Q: The target is acylphosphatase, with this sequence: MNQTKPVKKHVYISGRVQGVGFRSFLKSNAARIGINGWVKNLPDGRVEAVFAGEKEKVARILQLAKEGPAWARVDNIEEEDQPYKNDYNGFKIKF
The starting binder is an antibody Fv: VH: EVQLVQSGAEVKKPGSSVKVSCKASGYTFSQGILSWVRQAPGQGLEWMGVIILSKGTTNYAQKFQGRVTITADESTSTAYMELSSLRSEDTAVYYCARPDWSIGGALDYWGQGTLVTVSS VL: NFMLTQPHSVSESPGKTVTISCTRSSGSIDDTFVQWYQQRPGSAPTTVIYEDNKRHSGVPDRFSGSIDSSSNSASLTISGLKTEDEADYYCQSLDESINGMVFGGGTKLTVL
Which part of the target matters here?

A: The modelled site centres on two target loops, Q18 to G21 and G68 to A72, along with helix residues R23, S24, F25 and E67 and strand residues R16 and R73. All structures and binding effects here are predictions, not measurements. Numbering runs sequentially along each chain.

Q: Tell me what heavy-chain K55D with light-chain L94I does to affinity.

A: Lowers it, by prediction. The swaps reverse a charge in CDR-H2 and move a side-chain branch in CDR-L3. Neither this design nor the start can be placed reliably on the target, so contacts offer no explanation. The start remains the current lead.

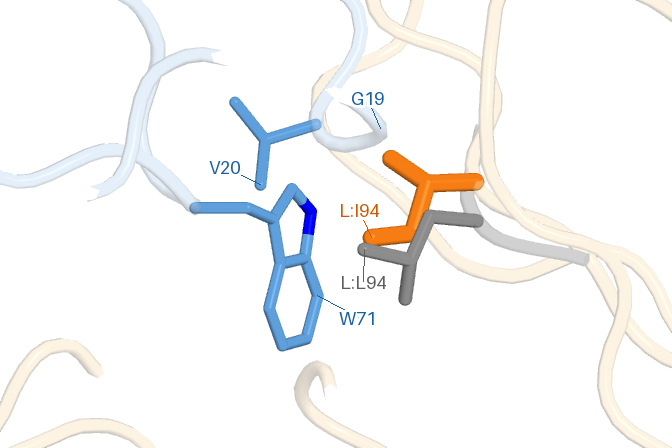
Light-chain L94I near target G19, V20 and W71, with the old side chain gray, the new one orange and target residues blue. Each close-up shows one of several predicted models, with close polar atoms joined by dashes; the text goes by what most predictions agree on, which may be fewer bonds.

Q: What's the likely effect of heavy-chain I52T with light-chain D31K?

A: Likely a loss in binding, so neither is kept. CDR-H2 trades a hydrophobic side chain for a smaller polar one, and a CDR-L1 charge turns positive. The binding geometry stays too uncertain to say which matters.

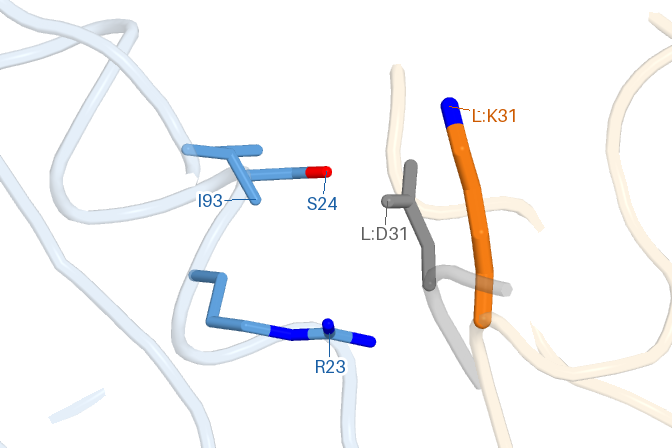
Light-chain D31K with target R23, S24 and I93.

Q: I'm considering heavy-chain W101P with light-chain T32N. Does that design bind better or worse?

A: Worse, the prediction says, and the start stays. Proline removes an aromatic ring and constrains the CDR-H3 backbone, while asparagine keeps the CDR-L1 position polar. Again there are no dependable contacts to interpret.

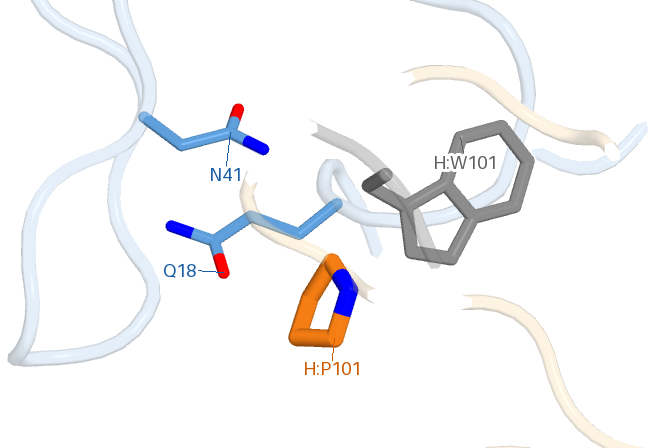
Heavy-chain W101P, the old binder overlaid on the new pose, with target Q18 and N41.

Q: What do heavy-chain T57L and light-chain D31Y do to affinity?

A: They raise predicted affinity, making this design the current lead. The binder now has a credible placement: heavy-chain L57 in CDR-H2 grazes target A70, and light-chain Y31 rests against target I93. Added hydrophobic surface may help, though neither swap is tested alone.

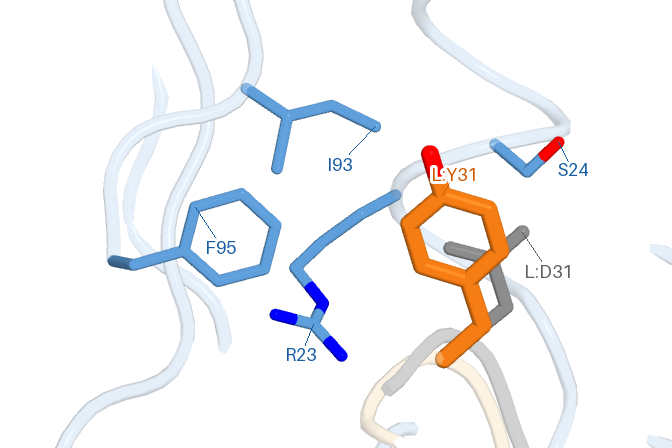
Light-chain D31Y with target R23, S24, I93 and F95.

Q: What should I expect from heavy-chain G105T with light-chain Y31D?

A: Expect a large gain in binding. In CDR-H3, heavy-chain T105 lies against target W71, where glycine had no lasting contact. Restored light-chain D31 leaves target I93, hydrogen-bonds to target S24 and pairs backbones with target G21. Light-chain E96 trades its bond to target S24 for contact with F25, while heavy-chain W101 loses target V20 and W71.

The new packing and polar bonds plausibly outweigh those losses. This becomes the current lead: the start plus heavy-chain T57L and G105T.

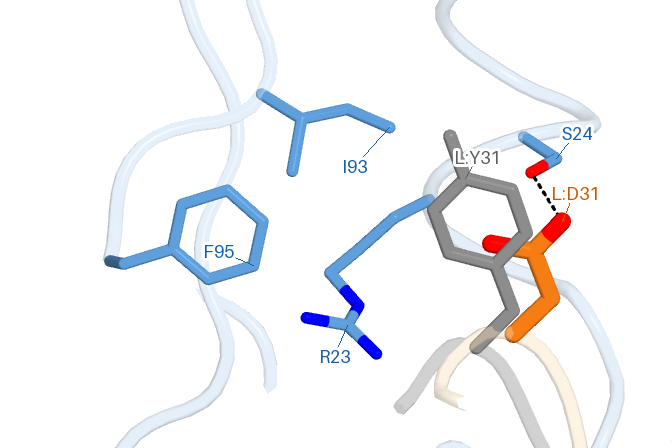
Light-chain Y31D with target R23, S24, I93 and F95.

Q: Would heavy-chain I33L with G104E bind better or worse than that?

A: Far worse, as modelled, so both are dropped. Heavy-chain I33 in CDR-H1 sits against target W71, and heavy-chain G104 skims target R16. After the swaps, the binder's placement becomes uncertain. Glutamate might seem a natural partner for arginine, but the loop may need glycine's small size, or leucine may fit poorly.

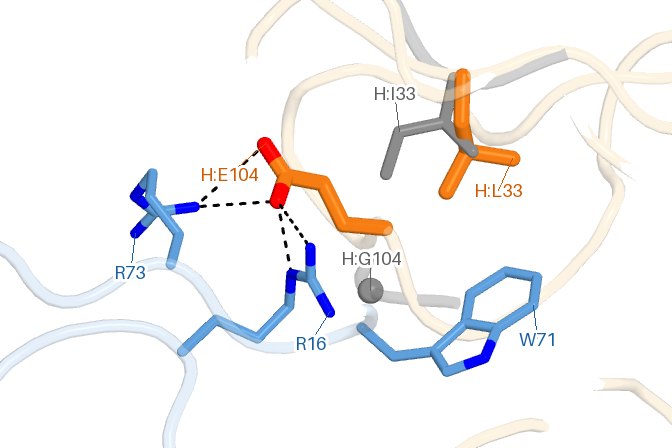
Heavy-chain G104E and I33L with target R16, W71 and R73.

Q: Tell me how light-chain F33H with G100R changes affinity.

A: Predicted affinity falls, and the current lead holds. In CDR-L1, histidine keeps phenylalanine's backbone bond and packing with target G19 but loses target Q18. In CDR-L3, arginine finds no stable partner where glycine brushed target W71. The smaller, more polar ring or the added charge could be responsible.

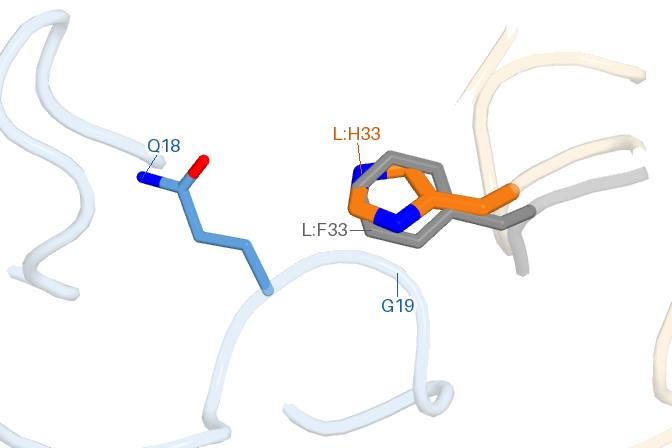
Light-chain F33H with target Q18 and G19.

Q: What's the likely effect of heavy-chain T105Y with light-chain E96G?

A: A large predicted loss, so neither carries forward. Tyrosine reaches target R16 and V20 as well as W71. Glycine in CDR-L3 gives up glutamate's packing against target G21 and F25, bonding through its backbone to target S24 instead.

Light-chain D31 gains a salt bridge to target R23 but loses its backbone bond to G21. Light-chain N99 gains a bond to target A70's backbone, and light-chain F33 loses target Q18. The new contacts apparently cannot compensate for disturbing the fit along these loops.

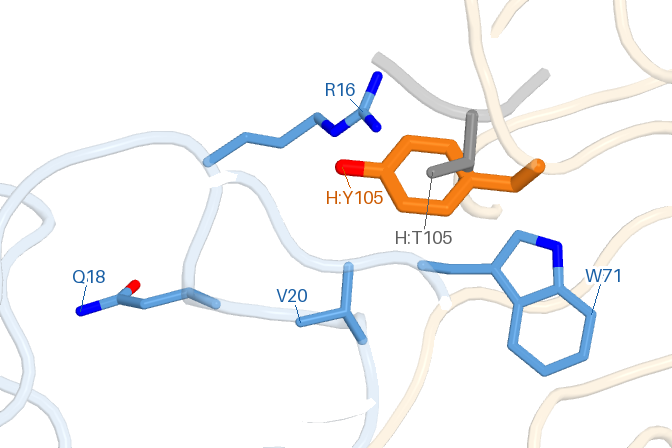
Heavy-chain T105Y with target R16, Q18, V20 and W71.

Q: I'm deciding whether to order heavy-chain L57V with light-chain L94Y. Better or worse?

A: Much worse in predicted binding; the current lead stays. The shorter valine no longer reaches target A70, and heavy-chain K55 loses its bond to that residue's backbone. Light-chain Y94 keeps target W71 but loses V20, suggesting that a bulky ring fits between them less well than leucine.

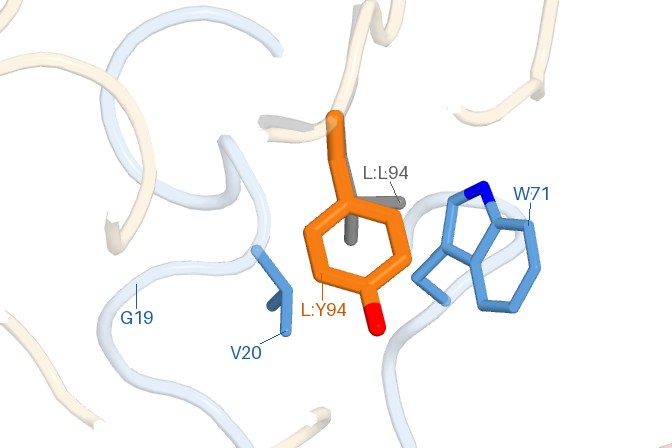
Light-chain L94Y with target G19, V20 and W71.

Q: What happens to affinity with heavy-chain Q31D and light-chain N99I?

A: Computed affinity rises, and both swaps join the current lead. Heavy-chain position 31 in CDR-H1 has no persistent target contact either way. Light-chain position 99 in CDR-L3 meets target A70 before and after. Isoleucine may suit alanine's methyl group better, but the contacts don't establish the cause.

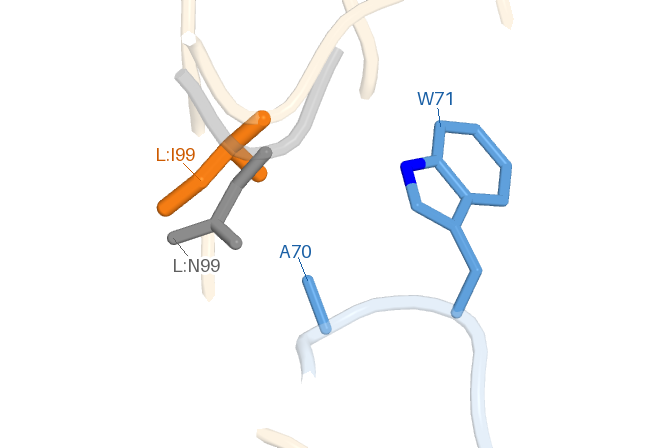
Light-chain N99I with target A70 and W71.

Q: What's likely with light-chain L94N and E96F?

A: A steep drop in predicted binding, so both are discarded. Polar asparagine only skims target G19 and W71, where leucine nestled against V20 and W71. Phenylalanine lies along target G19 to G21, abandoning glutamate's contact with target P69 and bond to A70's backbone.

Heavy-chain K55 shifts from the backbone of target A70 and A72 to G68, and light-chain D30 loses its bond to target R23. Both swaps may put the wrong polarity in place.

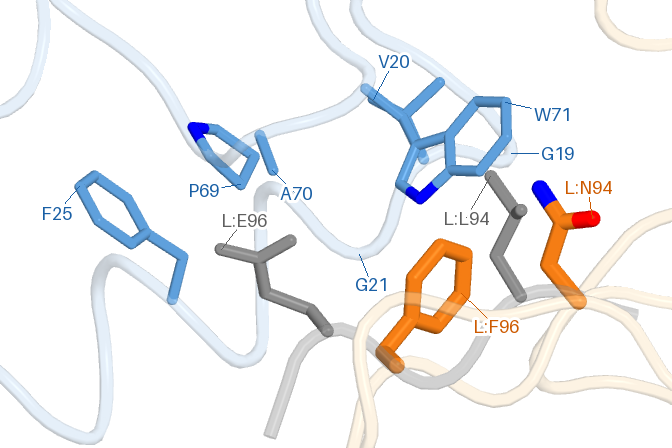
Light-chain E96F and L94N with target G19, V20, G21, F25, P69, A70 and W71.

Q: Is heavy-chain L57I with light-chain I99Y better or worse than the current lead?

A: Far worse, by prediction, and neither is kept. Heavy-chain I57 still grazes target A70, and light-chain Y99 rests on it as isoleucine did. The contacts don't explain the drop, though altered branching or bulk could contribute.

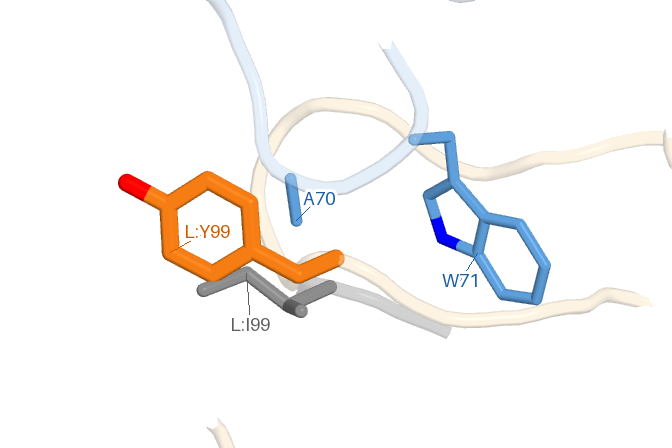
Light-chain I99Y with target A70 and W71.

Q: Tell me what light-chain D31H with T32S does to affinity.

A: Lowers it sharply in the predictions, leaving the current lead unchanged. Light-chain D31 bonds to target G21 and S24, while light-chain T32 covers target G19 and V20. With the swaps, no reliable placement emerges. Losing aspartate's compact acceptor group, threonine's methyl or both may unsettle CDR-L1.

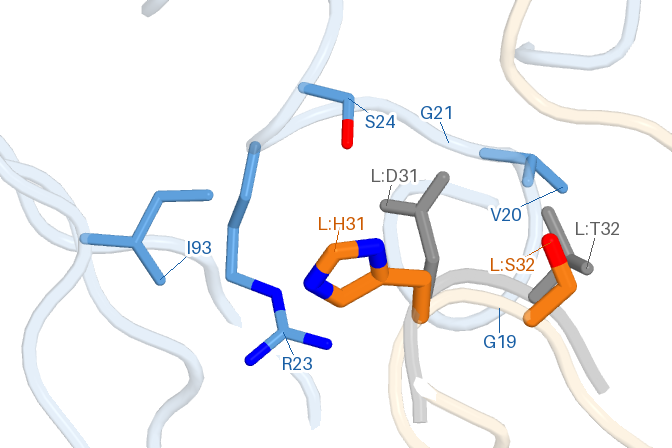
Light-chain D31H and T32S with target G19, V20, G21, R23, S24 and I93.

Q: What's the likely effect of heavy-chain I33P with light-chain L94I?

A: A predicted gain, and this design becomes the current lead. Both positions keep contact with target W71, although light-chain I94 loses target V20 and light-chain I99 loses target A70. The backbone of heavy-chain I103 gains a bond to target R16, which may account for the improvement. Light-chain L94I fares worse alongside heavy-chain K55D in the starting background, so its own contribution is unresolved.

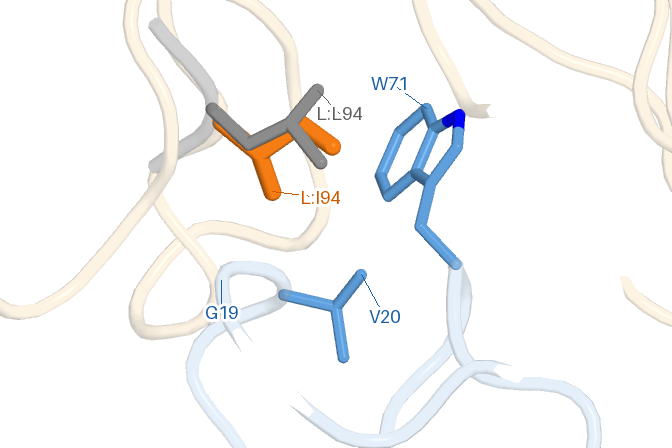
Light-chain L94I with target G19, V20 and W71.

Q: If I order heavy-chain K55V with L57W, is binding better or worse?

A: Expected to be far worse, so the current lead stands. Lysine hydrogen-bonds to the backbone of target E67, P69, A70 and A72, which valine's side chain cannot do. Neither new residue holds a target contact. Heavy-chain P33, I52 and I103 also lose target W71, A70 and R16, respectively. A lost lysine anchor is a plausible cause, though tryptophan's bulk may contribute.

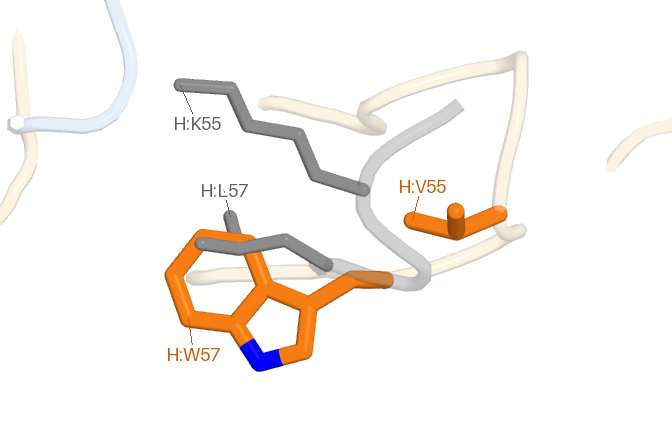
Heavy-chain K55V and L57W, the old binder overlaid on the new pose, with no target residue close enough to draw.

Q: What do heavy-chain P33E and S102N do to affinity?

A: They lower predicted affinity and are not kept. Glutamate retains target W71 and adds a salt bridge to R16, while asparagine loses serine's faint contact with that arginine. Target R16 exchanges backbone bonds from heavy-chain W101 and I103 for a bond from heavy-chain G104 and contact with T105. Heavy-chain W101 also leaves target W71, while light-chain I99 regains target A70. The rearranged CDR-H3 contacts may cost more than the salt bridge supplies.

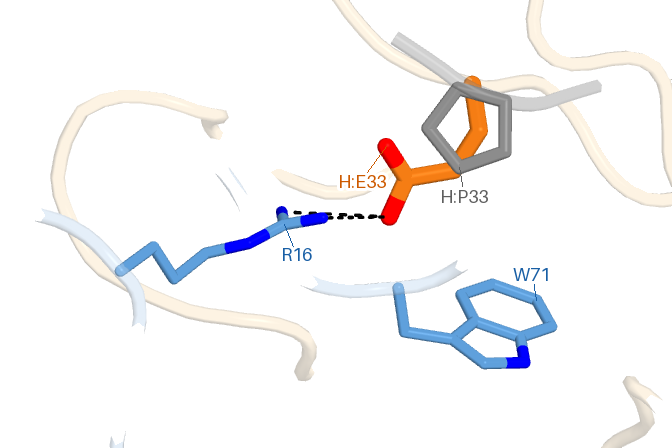
Heavy-chain P33E with target R16 and W71.

Q: Which design comes out best overall?

A: The one carrying heavy-chain Q31D, I33P, T57L and G105T with light-chain L94I and N99I. It is predicted to bind far better than the start, with a confidently modelled interface. Its sequence is: VH: EVQLVQSGAEVKKPGSSVKVSCKASGYTFSDGPLSWVRQAPGQGLEWMGVIILSKGLTNYAQKFQGRVTITADESTSTAYMELSSLRSEDTAVYYCARPDWSIGTALDYWGQGTLVTVSS VL: NFMLTQPHSVSESPGKTVTISCTRSSGSIDDTFVQWYQQRPGSAPTTVIYEDNKRHSGVPDRFSGSIDSSSNSASLTISGLKTEDEADYYCQSIDESIIGMVFGGGTKLTVL

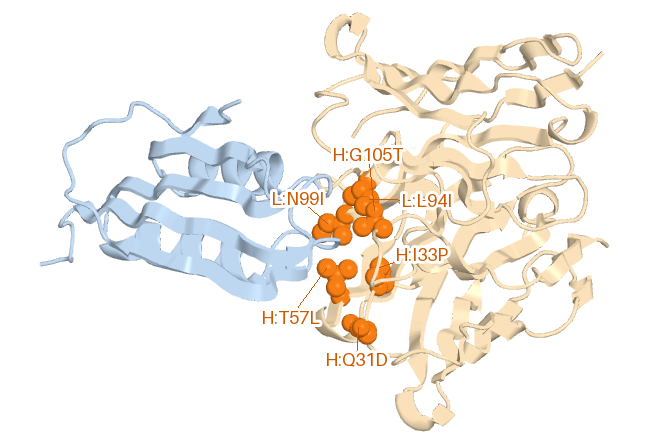
The final complex, with the target pale blue, the binder pale orange and side chains differing from the start as orange spheres.

Q: What does this target want from a binder?

A: The predictions favor largely nonpolar surfaces around target W71, supplied by heavy-chain P33, V50, W101 and T105 and light-chain I94 and M101. Heavy-chain I52 covers target A70, while light-chain T32 and F33 present a small branched side chain and an aromatic ring to target Q18 through V20.

Around that core they favor hydrogen bonds: a long donor at heavy-chain K55 for the target backbone around A70, and acceptors at light-chain D31 for target S24 and light-chain E96 for target A70's backbone. The binder's backbone contributes too, with heavy-chain W101 and I103 meeting target R16, and light-chain D30 and F33 meeting target R23 and G19.

Because the swaps come in pairs, the warnings are tentative. The predictions disfavor replacing those polar anchors, adding aromatic bulk at heavy-chain 57 or 105 or light-chain 94, 96 or 99, and introducing glutamate near target R16.